The target is the bacterial large ribosomal subunit protein bL21.

Target sequence: MYAVIKTGGKQYKVQPNDLVEVERIKGEPGTKIVFGEVLAIGDTGKIEVGSPFIKDSSVEAEIVDQYRGEKLTVFKMKRRKSYRRKKGHRQEITQVKINSIKN

Starting binder sequence: SEEERRRRERELEELRESLLMQSSFLLEMGELQEREAAKLSKAEREDFKRQLREYLAKLTRAHEEIEAQAEEPSPKAAEIREAFAEIARLAQ

All structures and binding changes here are computational predictions, not measurements.

F25V/L26F is predicted to bind far more weakly than the starting design, our first reference. On the binder's first helix, Phe25 lies against target Tyr2, Val4, Lys13 and the strand from Ala40 to Gly42, while Leu26 meets target Ile47 and Val49. The variant cannot be placed reliably. Valine probably underfills one site, and phenylalanine may crowd the other.

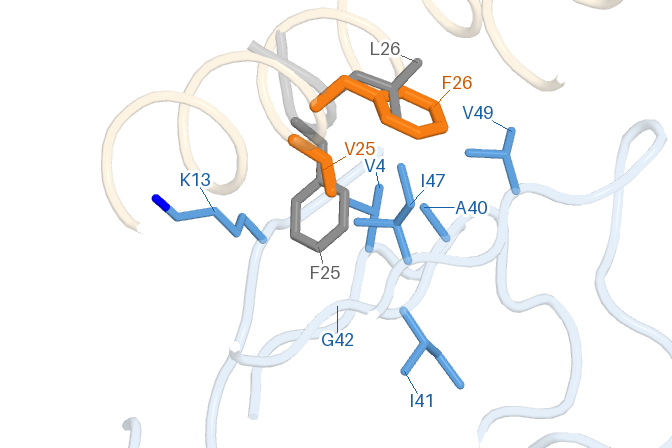
F25V/L26F on the reference pose near target Val4, Ile41 and Ile47, with old side chains gray, new ones orange and target residues blue. The close-ups each come from a single predicted structure, whose polar contacts are dashed; the description keeps to bonds found in a majority of the models.

The E17T swap enhances predicted affinity, and this design becomes the reference. Glu17, on the first helix, only grazes target Gly9 and Gln11, and threonine still just brushes Gln11. Binder Met21 gains contact with target Tyr12, but such small changes do not clearly explain the benefit.

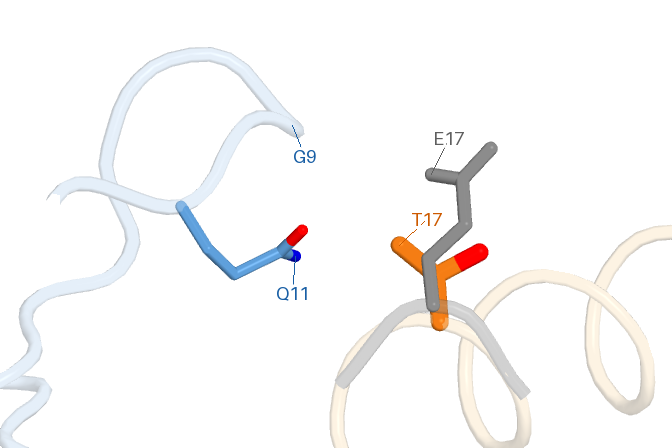
E17T beside target Gly9 and Gln11.

Once Q33R is introduced, the modelled interaction weakens sharply. Gln33, on the first helix, hydrogen-bonds to the backbone of target Gly45, whereas arginine bonds to that of neighboring Thr44. Nearby packing rearranges, with binder Phe25 losing target Lys13 and binder Met29 trading target Gly42 for Tyr2. Arginine's length or charge may suit this loop poorly.

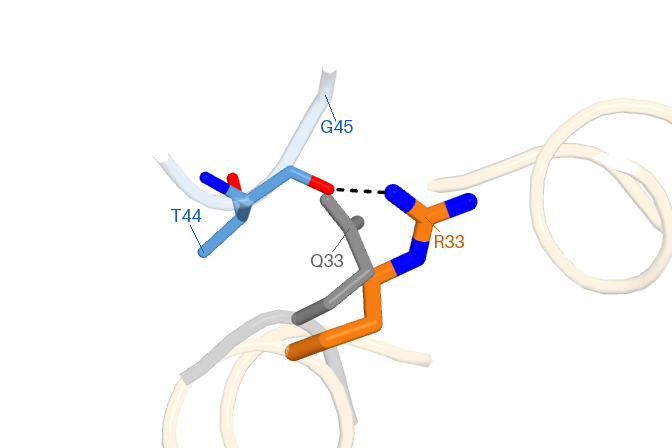
Q33R beside target Thr44 and Gly45.

Against the reference, Q22F/F25D is computed to be far weaker. Binder Gln22 hydrogen-bonds to the target backbone at Leu39, Gly50 and Pro52, which a phenylalanine side chain cannot do. Aspartate at 25 would also put a charge on a largely nonpolar patch. Either could explain why no dependable pose emerges.

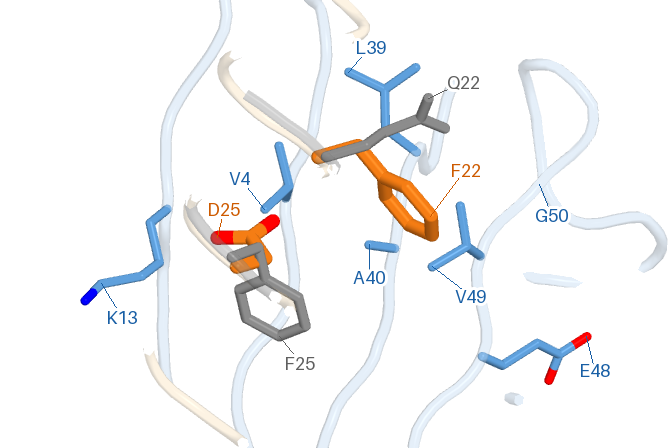
Q22F/F25D on the reference pose near target Val4, Leu39, Ala40 and Gly50.

The M21W/F25V/L40M swaps reduce predicted affinity. The binder docks differently: its residue 21 leaves target Val4 and Gln11 through Lys13 for Ser51 and Pro52, and its Val25 lands on target Leu39, Val49 and Pro52. In the binder's loop, Met40 loses leucine's hold on target Thr44. The reshaped helix face probably no longer matches its original site.

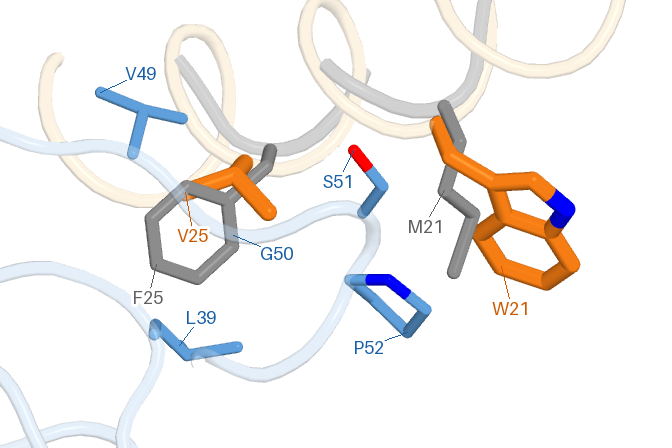
M21W/F25V near target Leu39, Val49, Ser51 and Pro52, with the old binder laid onto the new pose.

With L26V/L40S/F48D in place, the predicted interaction weakens greatly. In the reference, binder Leu26 touches target Val49, Leu40 touches target Thr44, and Phe48, on the second helix, covers target Gly45 through Ile47. Each swap removes nonpolar surface, a plausible reason the variant finds no convincing placement, though their effects cannot be separated.

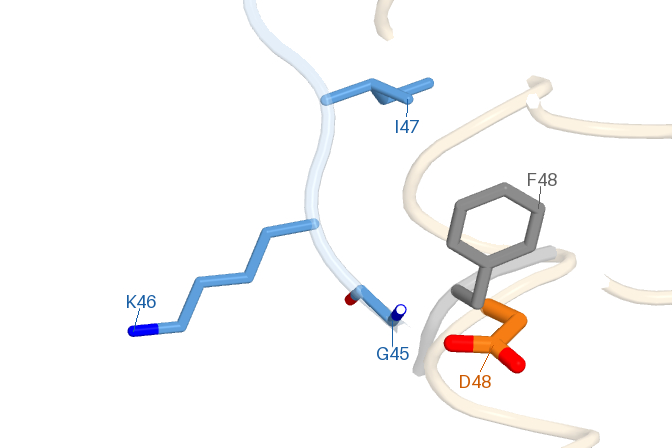
F48D on the reference pose beside target Gly45, Lys46 and Ile47.

L52V comes out far weaker than the reference in predicted binding. Leu52, on the second helix, rests on target Ile47, and the shorter valine makes no lasting contact. Binder Gln22 also loses its bonds to the backbone of target Leu39 and Pro52, suggesting that leucine's reach helps seat both helices.

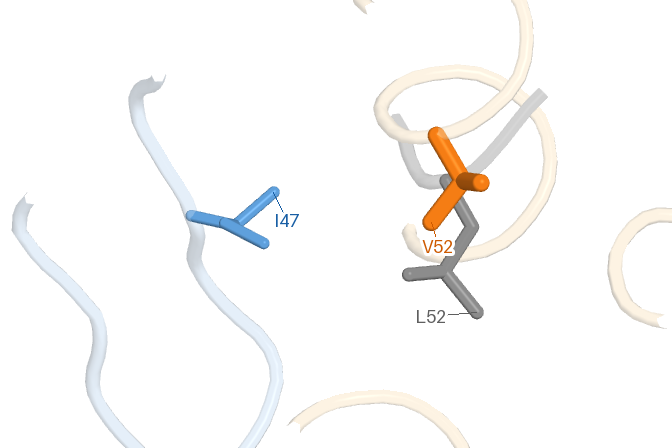
L52V beside target Ile47.

The E36H/L52V pair greatly reduces expected affinity. Glu36, on the first helix, only skims target Thr44, while valine again replaces the leucine that reaches target Ile47. The pose is uncertain. Since L52V is costly alone, we can say only that histidine does not rescue it.

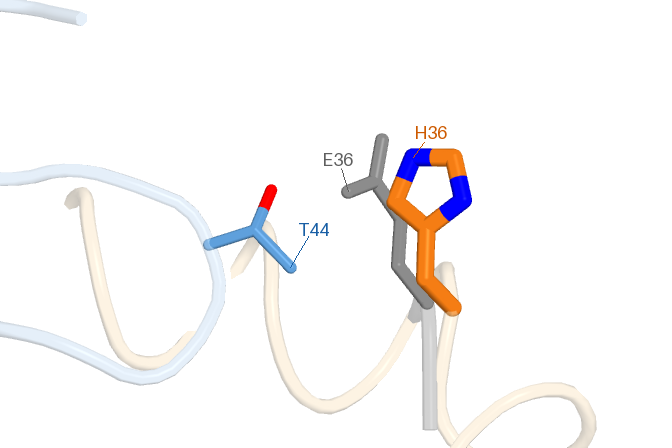
E36H on the reference pose beside target Thr44.

Once T17E/M21V/Q22L is introduced, modelled binding falls steeply. The restored Glu17 has no stable partner, Val21 keeps only target Gln11 and Tyr12, and Leu22 settles on target Val4 without glutamine's backbone bonds. New hydrogen bonds form elsewhere in the shifted pose, including binder Ser18 to target Gln11, but apparently do not compensate.

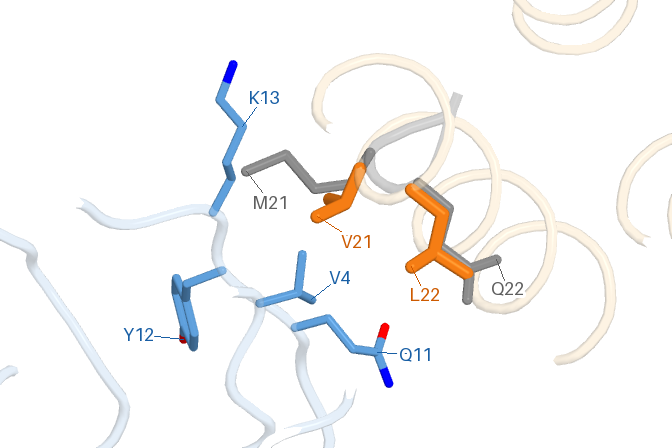
M21V/Q22L near target Val4, Gln11, Tyr12 and Lys13, with the old binder laid onto the new pose.

Compared with the reference, M21R/F25G/L26P is predicted to be far weaker. It removes nonpolar side chains that cover target Val4, Ile41 and Val49, and no trustworthy complex results. Glycine and proline both tend to destabilize helices, so the binder's own fold may suffer too.

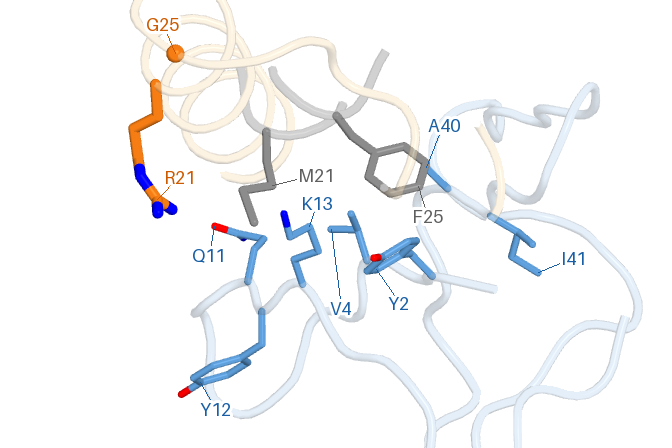
M21R/F25G on the reference pose near target Tyr2, Val4, Gln11 and Ile41.

The F48W/K58T swaps cut predicted affinity severely. On the second helix, Phe48 lies along target Gly45 through Ile47, and Lys58 hydrogen-bonds to target Ser51 and the Val49 backbone. Tryptophan may be too bulky and threonine too short, but the docking is too uncertain to tell.

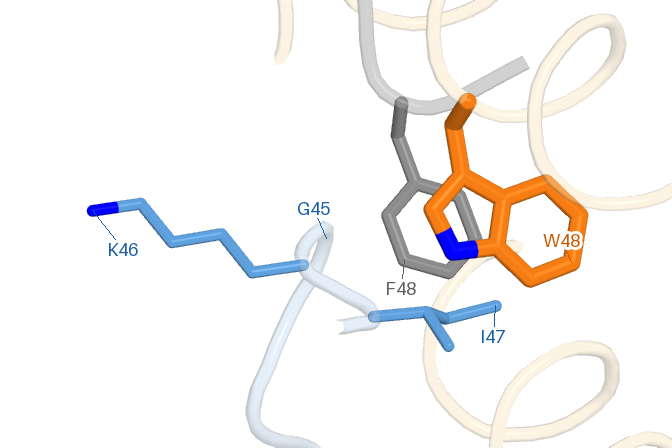
F48W beside target Gly45, Lys46 and Ile47.

When Y55R is introduced, the computed interaction becomes much weaker. Tyr55, on the second helix, spans target Ile47, Glu48 and Val49. Arginine might seem a natural partner for that glutamate, yet the variant has no reliable pose. A long, charged side chain is perhaps hard to accommodate beside the flanking nonpolar residues.

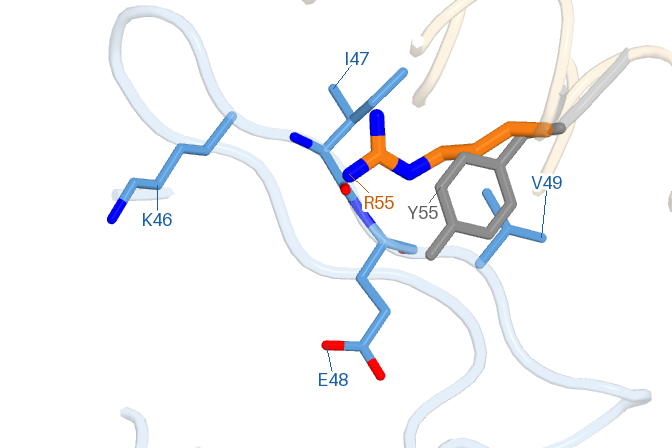
Y55R on the reference pose beside target Lys46 through Val49.

S18I/Y55V is predicted to bind more strongly than the reference and takes its place. On the first helix, Ile18 meets target Leu39 as serine did, but offers more nonpolar surface. Val55 keeps only target Val49, which binder Gln22 and Leu26 stop packing against, while binder Met29 gains target Tyr2. A better match at Leu39 may outweigh the losses, although neither swap is tested alone.

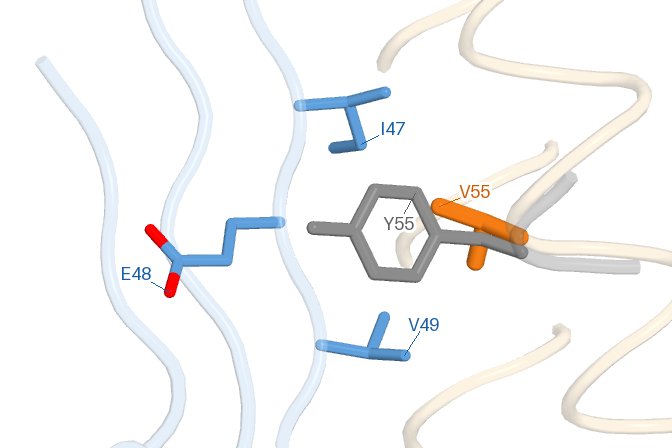
Y55V beside target Ile47, Glu48 and Val49.

The F25I/K58Q combination sharply lowers modelled affinity. Isoleucine lacks the flat ring that Phe25 spreads over target Tyr2, Val4, Ala40 through Gly42 and Ile47. Glutamine is shorter than Lys58 and may miss its bonds to target Val49 and Ser51. No clear binding arrangement is found.

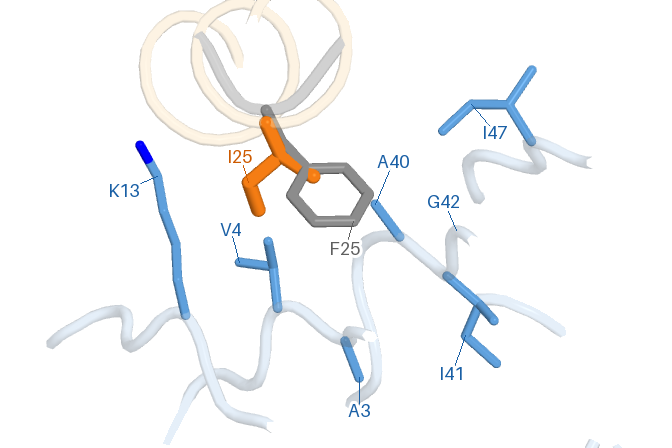
F25I on the reference pose near target Val4, Ala40, Ile41, Gly42 and Ile47.

Once F25M is made, the predicted interaction weakens drastically. Methionine is sizable and nonpolar, yet the binder has no dependable placement. This swap isolates position 25 and suggests that hydrophobicity is not enough: the shallow surface over target Ala40 through Gly42 seems to need a rigid, flat ring.

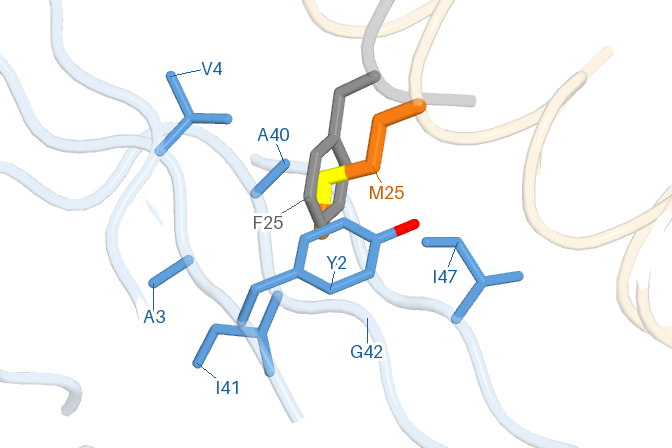
F25M near target Tyr2, Val4, Ala40, Ile41 and Gly42.

Against the reference, Q33H/L40F/V55Q is computed to be stronger, and its swaps are kept. His33 hydrogen-bonds to the backbone of target Thr44 instead of Gly45, and Phe40 leans on the same threonine. Gln55 regains contact with target Ile47 and Glu48 and adds a hydrogen bond to the Val49 backbone, while binder Gln22 and Leu26 pack against that valine again.

The new bond is a plausible contributor, but no swap can take sole credit. Arginine at 33 also bonded to target Thr44 and fared badly, so that contact alone is unlikely to explain the gain.

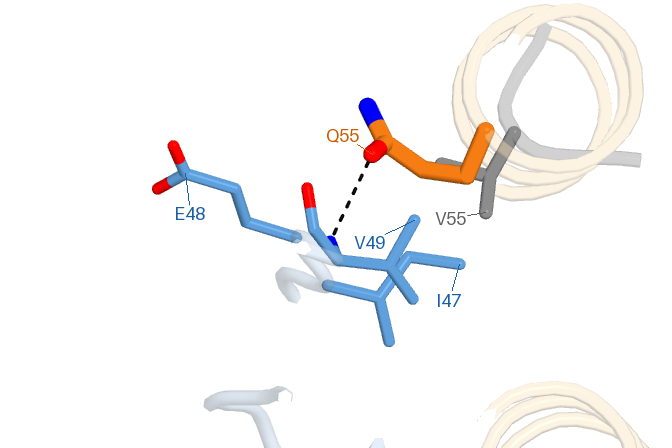
V55Q beside target Ile47, Glu48 and Val49.

This last design is the best overall. It carries E17T/S18I/Q33H/L40F/Y55Q relative to the start and is predicted to bind far better, with a confidently modelled interface.

Final binder sequence: SEEERRRRERELEELRTILLMQSSFLLEMGELHEREAAKFSKAEREDFKRQLREQLAKLTRAHEEIEAQAEEPSPKAAEIREAFAEIARLAQ

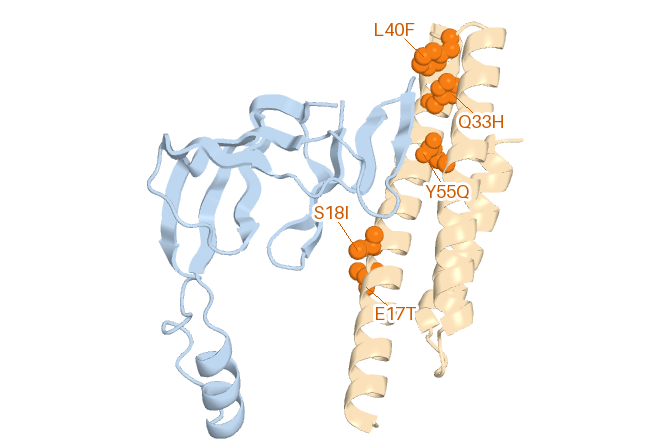
The final complex, with the target pale blue, the binder pale orange and side chains that differ from the start as orange spheres.

The predictions favor a binder that covers the nonpolar faces of the target's strands and hydrogen-bonds to its exposed backbone. On the first helix, that means phenylalanine at 25 over target Tyr2, Val4 and Ala40 through Gly42, flanked by nonpolar Ile18, Met21, Leu26 and Met29. Binder Gln22 supplies an amide for the backbone of target Leu39, Gly50 and Pro52, and binder Glu28 forms a salt bridge with target Lys13. At the rim, threonine is preferred to glutamate at 17.

On the second helix, the favored design puts Phe48 and Leu52 against target Ile47, while its polar Gln51, Gln55 and Lys58 bond to the target backbone between Gly45 and Val49. Binder positions 33 and 40 accept histidine and phenylalanine beside target Thr44, and position 55 accommodates tyrosine, valine or glutamine.

The clearest things to avoid, each tested alone, are methionine at 25, the shorter valine at 52, and arginine at 33 or 55. Replacing binder Met21, Gln22, Leu26, Phe48 or Lys58 also looks risky, although that evidence comes only from combined swaps.